Target, a UspA domain-containing protein from an Actinomycetota bacterium: MTTGNEPNLNEGSPRLTTFVVGVDVSPESLYSLDLAAAIGAPHDVKLVVVHVRTHPGSLGFTPGAAGEYEKSMHEVDDLVHVEVSKRLADYSGESTVVMRDGHVGHELLDVAEEVDADLVIIGHRSHGPVRDAILGSAAASTVHHSHRSVLVAIPPRVGD

Starting design, a 64-residue minibinder: MSKKEKILEVIRKVAEKYNILLLIESKTKDDKIKVVYDEEELREYIESLDGKKYKGGIRLVIQV

Computed backbone of the complex, before any changes:
């Protein structure tokens, strides 16, 4: 605590301008978005919300599977837009939704480079109790390859 | 202060306000990560105090 009325966020400090946030429609990833909004709000940070569509490696050998996958992707895209709009309805800064295809970590970091993000935010996918501390492959890849600060969001347990 | 310090300041305030466990790690350009805290040990310790439980966690990795 300082002894004076020092404007901590606006004077003499670099401004935070842009965060990249990776989401899918899981409750775990939407927690990442909630954190991004809370952290970005003091600076009205622009939130670039990225949904990366992935191809399961086995779908391509089943007749018709690719067509069913495409329909599901459009439904997921719509859900992402709806969920992001709901969660950011009261967010004071700008936001945008970006759809990519490919590997989650790679595409997130490509977007982060394109927008010169100050922070990359991605959800941790737990394989059990929080104490297992095993990063999901997307989060691990993002942490490993990023030249920018990365926040891995760890959602509370279901039912809390 | 630097952008990294500003990021830390804001995240620390949010973590305190919302009772979120904060683990801070640093990463060198050789992709080595130095763990600042043992997250599991810290969580178990804090959960043992007065029955208080964290409402989620943050693992923040900073480039050094």
């Amino acid at each position: 605590m300082t002894t004076g009325n020092e404007p901590n966020l606006n004077e003499g400090s670099p401004r935070l301008t842009t965060f990249v946030v990776g989401v899918d429609v899981s409750p775990e990833s939407l927690y990442s978005l909630d954190l991004a909004a809370a952290i970005g709000a003091p600076h009205d940070v622009k939130l670039v919300v990225v949904h990366v569509r992935t191809h399961p490696g086995s779908l391509g050998f089943t007749p018709g599977a690719a067509g069913e996958y495409e329909k599901s992707m459009h439904e997921v895209d719509d859900l992402v837009h709806v969920e992001v709009s709901k969660r950011l309805a009261d967010y004071s800064g700008e936001s945008t939704v970006v759809m990519r295809d490919g590997h989650v970590g790679h595409e997130l970091l490509d977007v982060a480079e394109e927008v010169d993000a100050d922070l990359v935010i991605i959800g941790h996918r737990s394989h059990g109790p929080v104490r297992d501390a095993i990063l999901g492959s997307a989060a691990a890849s993002t942490v490993h390859h990023s030249h920018r600060s990365v926040l891995v969001a760890i959602p509370p347990r279901v039912g809390d | 202060m630097s952008k990294k310090e500003k990021i830390l300041e804001v995240i620390r305030k949010v973590a305190e306000k919302y009772n979120i466990l904060l683990l801070i790690e640093s990463k060198t350009k050789d992709d080595k990560i130095k763990v600042v805290y043992d997250e599991e040990e810290l969580r178990e310790y804090i959960e043992s105090l007065d029955g208080k439980k964290y409402k989620g966690g943050i693992r923040l990795v900073i480039q050094v």

The site centres on the target strand from V150 to I154, which pairs backbone to backbone with the binder's second strand at G57, R59 and V61. The binder's first helix lies across target L16, L35, A38, I39 and L119, and its K3 forms a salt bridge with target D118. Binder K27 and Q63 reach the target stretch from V143 to R148.

All structures and binding outcomes here are computed estimates, and none has been measured. Each variant is compared with the template, meaning the best design so far.

We begin with G57V, in the binder's second strand, where glycine makes only a backbone hydrogen bond with target I154. The variant is predicted to gain affinity and becomes the template. The pose shifts, and valine keeps the bond while adding side-chain contact with I154. That packing probably helps, as may valine's preference for strands.

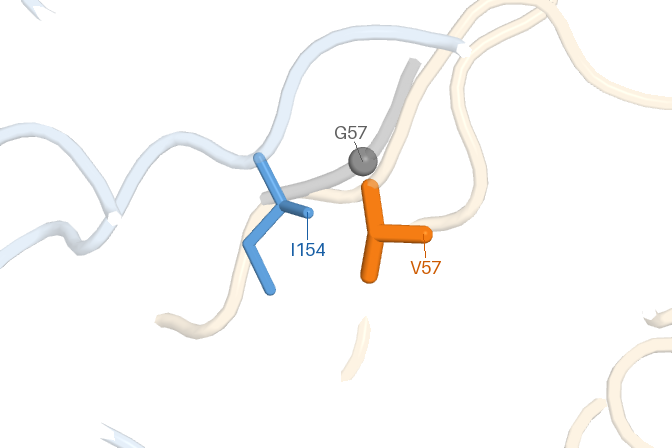
G57V beside target I154, with the old side chain gray, the new one orange and target residues blue. Each close-up shows one of several predicted models, with close polar atoms joined by dashes; the description keeps to bonds found in a majority of the models.

Next come K3I, I58F and V61A. Binder K3 touches target P14, L16 and D118, I58 lies against target L35 and L151, and V61 touches target V143 and pairs with V150. Carrying these, the binder is greatly impaired in predicted binding. The salt bridge disappears, F58 now pairs with target V150, and A61 meets target V152 and I154. The strand seems to have slipped out of register, though no single replacement can be blamed.

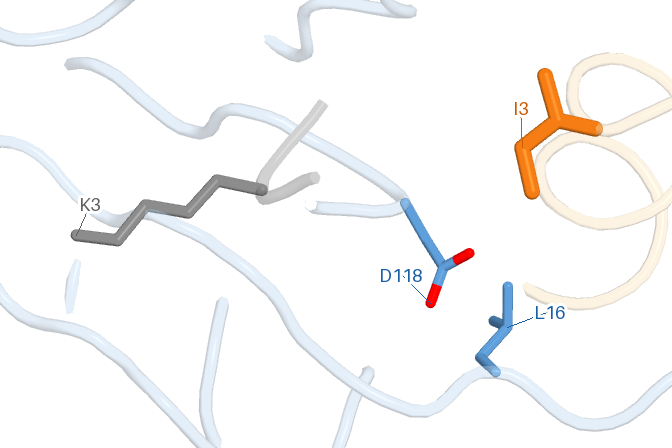
K3I with target L16 and D118, the old binder laid onto the new pose.

K3R, L60Y and V61N alter the salt-bridging lysine, the leucine against target L151 and the valine against target V143. This set is expected to underperform the template. Arginine keeps the bridge to target D118, but in a different pose, with Y60 at target S149 and N61 at H147. Losing the strand's hydrophobic contacts and its pairing at 61 is a plausible cause.

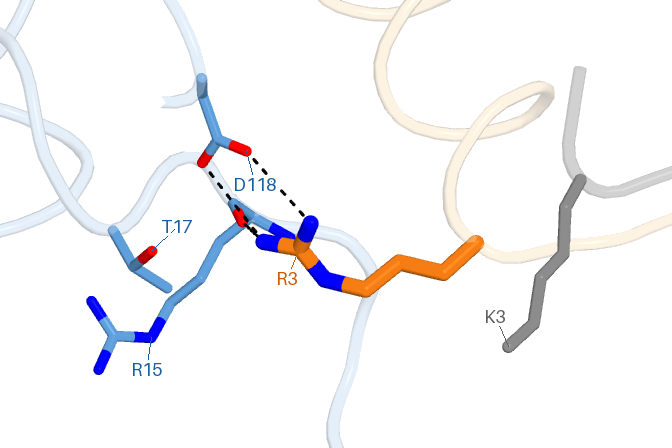
K3R with target R15, T17 and D118, the old binder laid onto the new pose.

G56L changes a loop glycine just before the second strand, which only grazes target Y31, I154, P155 and P156. The variant is predicted to lose much of its affinity, and no reliable complex emerges. This turn may need glycine's backbone freedom, or may lack room for leucine.

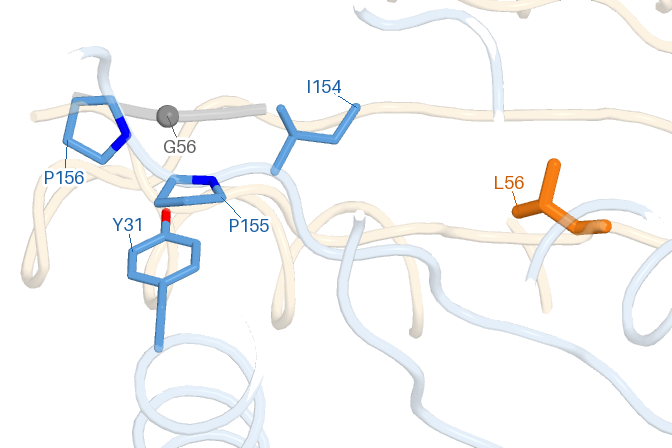
G56L with target Y31, I154, P155 and P156, the variant laid onto the earlier design's pose.

In K3Q, V14Y and K27H, the residues replaced are the partner of target D118, a valine against target A38 and I39, and a lysine that hydrogen-bonds to the backbone of target V143, H144 and S146. Modelled binding is severely impaired, and the binder's placement becomes uncertain. Removing two polar anchors together could explain this, but the tyrosine's share is unknown.

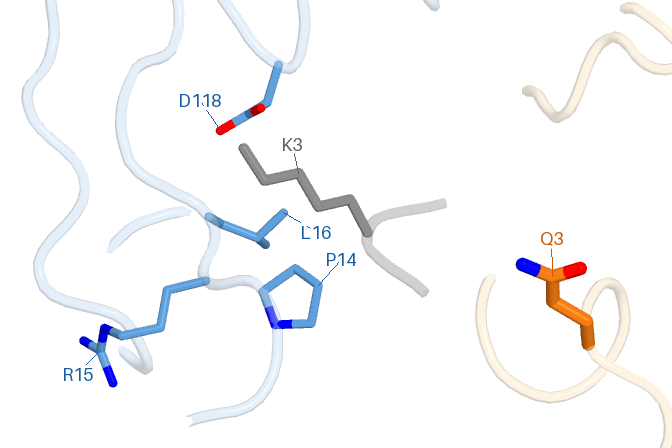
K3Q with target P14, R15, L16 and D118, the variant laid onto the earlier design's pose.

I62P replaces a second-strand residue that just brushes target S149. It is computed to fall far below the template, with no dependable pose. Proline lacks an amide hydrogen and restricts the backbone, so it probably distorts the pairing strand.

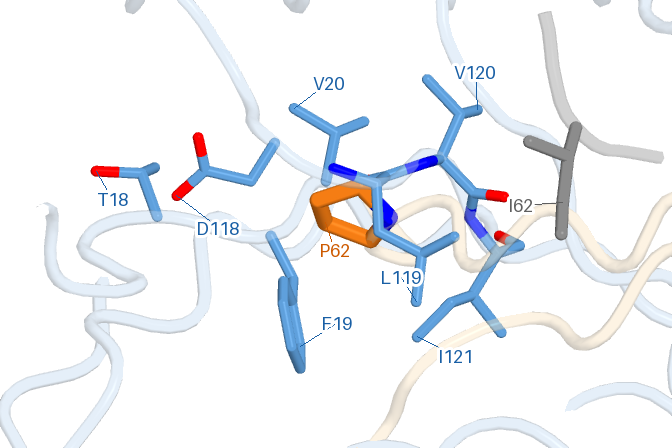
I62P with target T18 to V20 and D118 to I121, the variant laid onto the earlier design's pose.

Now take V10L, I58A and R59M. Binder V10 touches target I39 and P42, I58 covers target L35 and L151, and R59 pairs with target V152. The variant is predicted to lose affinity. L10 moves to target P42 and H43, M59 keeps the pairing and packs against target L135 and V152, and A58 hardly reaches the target. The lost packing at 58 is a likely cost, although it is not tested alone.

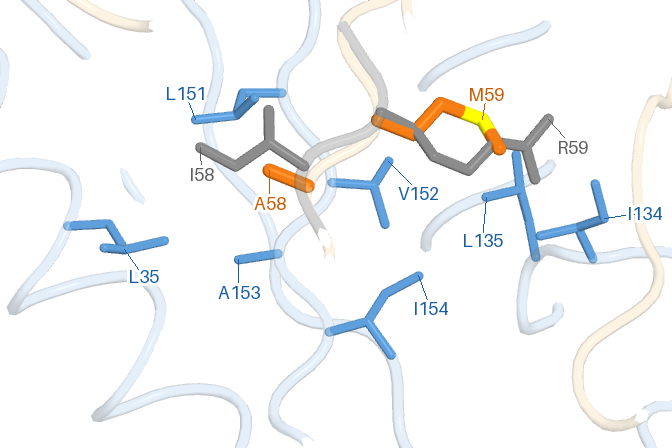
R59M and I58A with target L35, L135 and L151 to I154.

I20M, K55G and Q63N affect binder contacts with target L35, Y31, and H147 and R148, respectively. With these replacements, predicted binding is essentially unchanged, and the template stays. M20 adds target Y31, G55 retains the backbone bond to Y31, and N63 bonds to the backbone of target S146 and R148. Binder I7 and V10 lose some packing, so gains and losses may cancel.

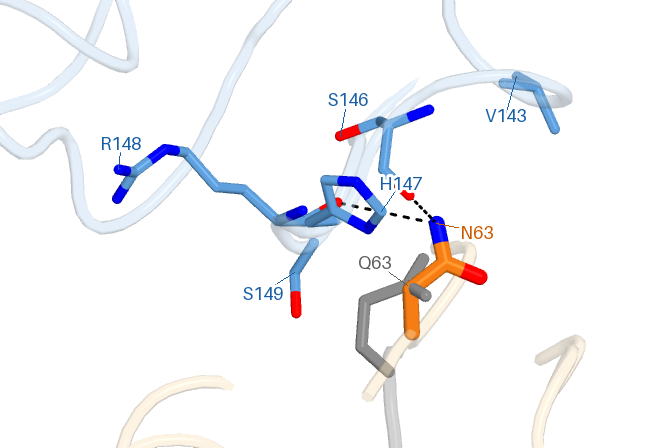
Q63N with target V143 and S146 to S149.

S2T changes a residue near the binder's N-terminus that has no consistent target contact. It is expected to match the template and is not retained. Threonine only skims target P14, probably too lightly to matter.

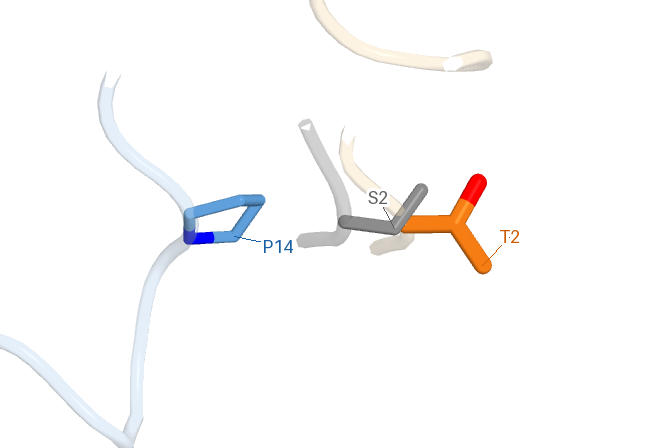
S2T beside target P14.

K3L, D31Q and I58W replace the partner of target D118, a loop aspartate with no regular target contact, and the isoleucine against target L35 and L151. The variant is predicted to suffer a large loss of affinity, and no trustworthy pose is found. Leucine cannot form the salt bridge and tryptophan may be too bulky at 58, so either could contribute.

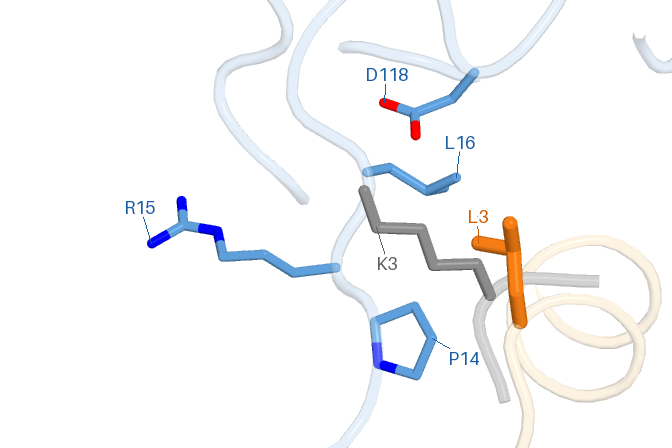
K3L with target P14, R15, L16 and D118.

Consider I11V, E25F and V57K. Binder I11 touches target I39 and L151, E25 has no settled contact, and V57 pairs with and packs against target I154. Carrying this set, the binder is strongly impaired in modelled binding. The pose shifts: F25 finds target V143, but V11 loses L151, K57 disengages, and binder K55 and I58 lose their contacts. That end of the strand appears to peel away, perhaps because lysine suits the hydrophobic I154 poorly.

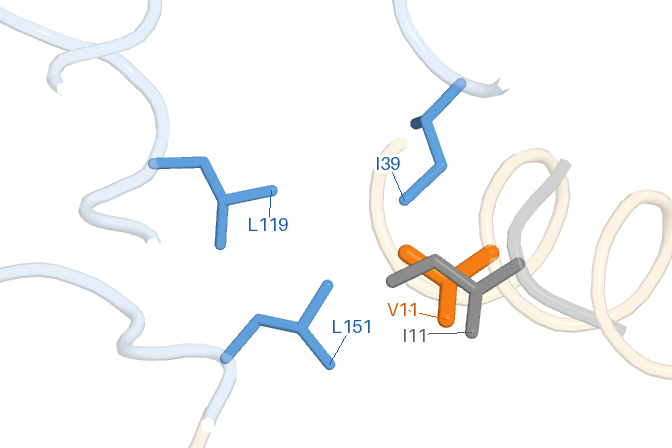
I11V with target I39, L119 and L151.

V14F, Y18N and G51W involve the first-helix valine against target A38 and I39, a tyrosine grazing A38, and a loop glycine with no stable contact. The set is computed to outperform the template, and all three are carried forward. F14 extends its packing to target L35, W51 lies against target P156 and R157, and N18 makes no lasting contact. The two new aromatic surfaces probably outweigh some packing lost at binder I7 and V10, but their shares cannot be separated.

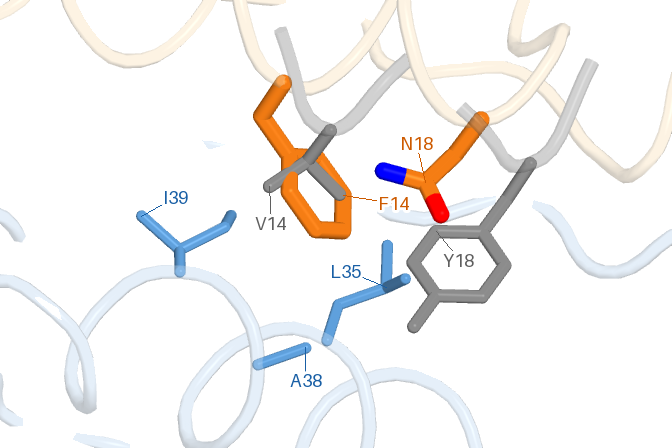
V14F and Y18N with target L35, A38 and I39.

V61E replaces the valine that touches target V143 and pairs with V150. The variant is predicted to keep about the same affinity and is not adopted. Glutamate preserves both contacts, though binder K27 loses two hydrogen bonds. Backbone pairing seems to matter more here than a hydrophobic side chain.

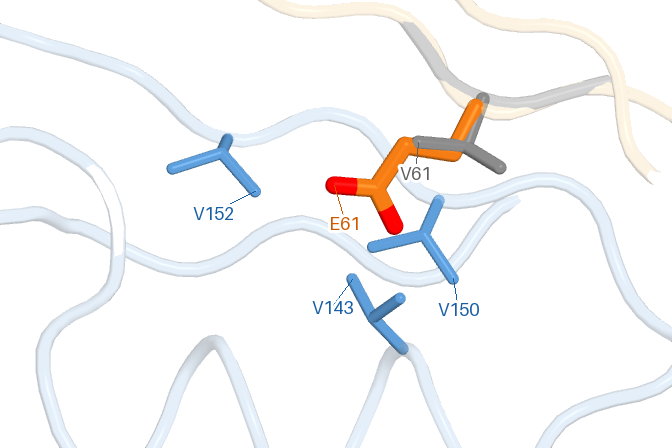
V61E with target V143, V150 and V152.

R59K changes an arginine that rests on target L135 and I154 and pairs with V152. Modelled binding is about unchanged, so the template stands. Lysine keeps the pairing and hydrogen-bonds to target S137, while binder W51 trades target P156 and R157 for I134. These exchanges apparently balance.

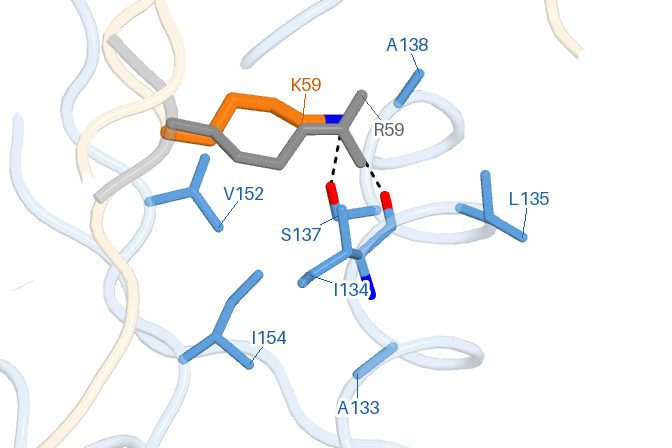
R59K with target L135, S137, V152 and I154.

L23Q, W51G and V61E replace a first-strand leucine with no regular target contact, the tryptophan on target P156 and R157, and the valine on target V143. Together they are expected to underperform the template by a wide margin. E61 keeps its contacts, while neither Q23 nor G51 engages the target. Since V61E alone is predicted to be neutral, suspicion falls on the missing tryptophan and on Q23, which might disturb the binder's own fold.

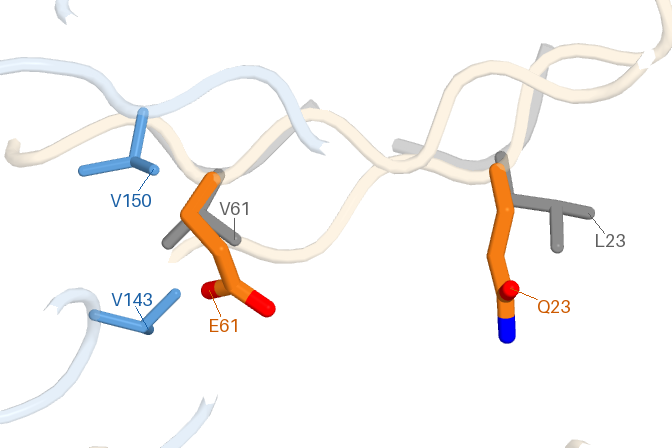
V61E and L23Q with target V143 and V150.

In R43F, K55Y and L60S, the old arginine brushes the target loop from R131 to I134, the lysine's backbone bonds to target Y31, and the leucine covers target L151. The variant is predicted to lose affinity heavily. F43 packs against that loop, but Y55 loses the bond and S60 leaves L151. The new contact apparently cannot make up for these losses in and near the strand.

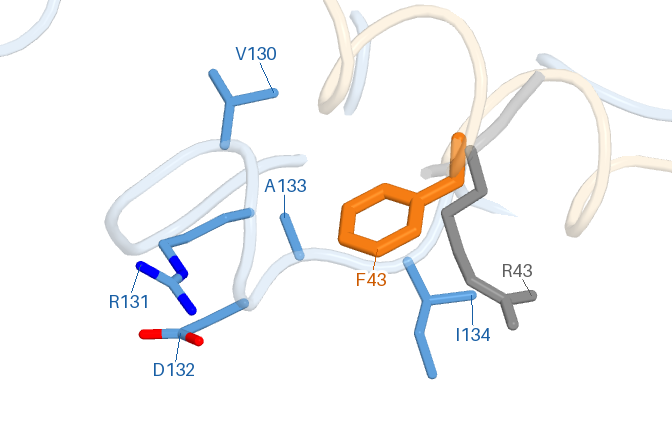
R43F with target V130 to I134, the old binder laid onto the new pose.

R43P, Y54H and Q63D change the same second-helix arginine, a tyrosine grazing target P156, and the glutamine against target H147. With them, the binder is impaired in computed binding. P43 touches target D132 and I134, H54 stays marginal, and D63 moves to target R148. These contacts do not explain the decline, though proline may strain the helix.

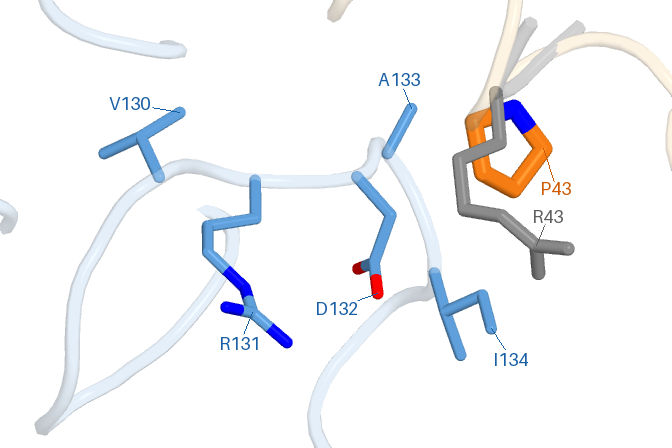
R43P with target V130 to I134.

I33E, W51G and Q63I replace binder residues that lie against target H144, P156 and R157, and H147, respectively. This set is predicted to underperform the template. I63 touches target H147 and R148, but E33 and G51 disengage, and binder R43 comes near the like charge of target R157. Lost packing and repulsion may both contribute.

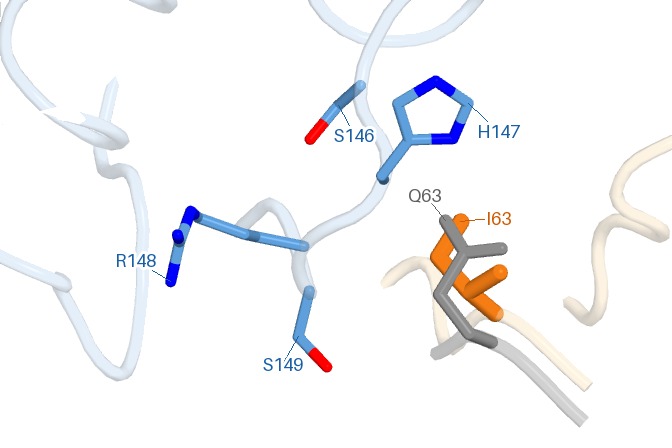
Q63I with target S146, H147, R148 and S149.

The best design overall carries V14F, Y18N, G51W and G57V, and is predicted to bind far better than the start, with a confidently modelled interface.

Final design: MSKKEKILEVIRKFAEKNNILLLIESKTKDDKIKVVYDEEELREYIESLDWKKYKGVIRLVIQV

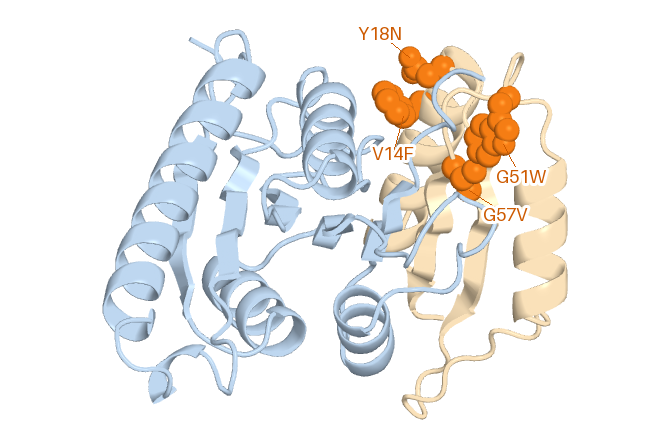
The whole final complex, with the target pale blue, the binder pale orange and side chains that differ from the start as orange spheres.

The predictions favor, above all, an intact binder strand paired through positions 57, 59 and 61 with target I154, V152 and V150. Valine at 57 has the clearest individual support. Medium-sized aliphatic residues at 58 and 60 cover target L35 and L151, whereas 59 accepts arginine or lysine and 61 accepts valine or glutamate.

Around this strand, the models favor hydrophobic residues at binder 11 and 14 against the target's L35 to I39 helix surface, with phenylalanine at 14, and tryptophan at 51 near target P156 and R157. They also favor keeping binder K3 for target D118 and K27 for the backbone around target H144. These preferences, like those at 58 and 60, rest on combined replacements and are less certain.

The clearest things to avoid are leucine in place of the binder's turn glycine at 56 and proline in the strand at 62. Both positions hardly touch the target, yet each replacement alone leaves no reliable predicted complex.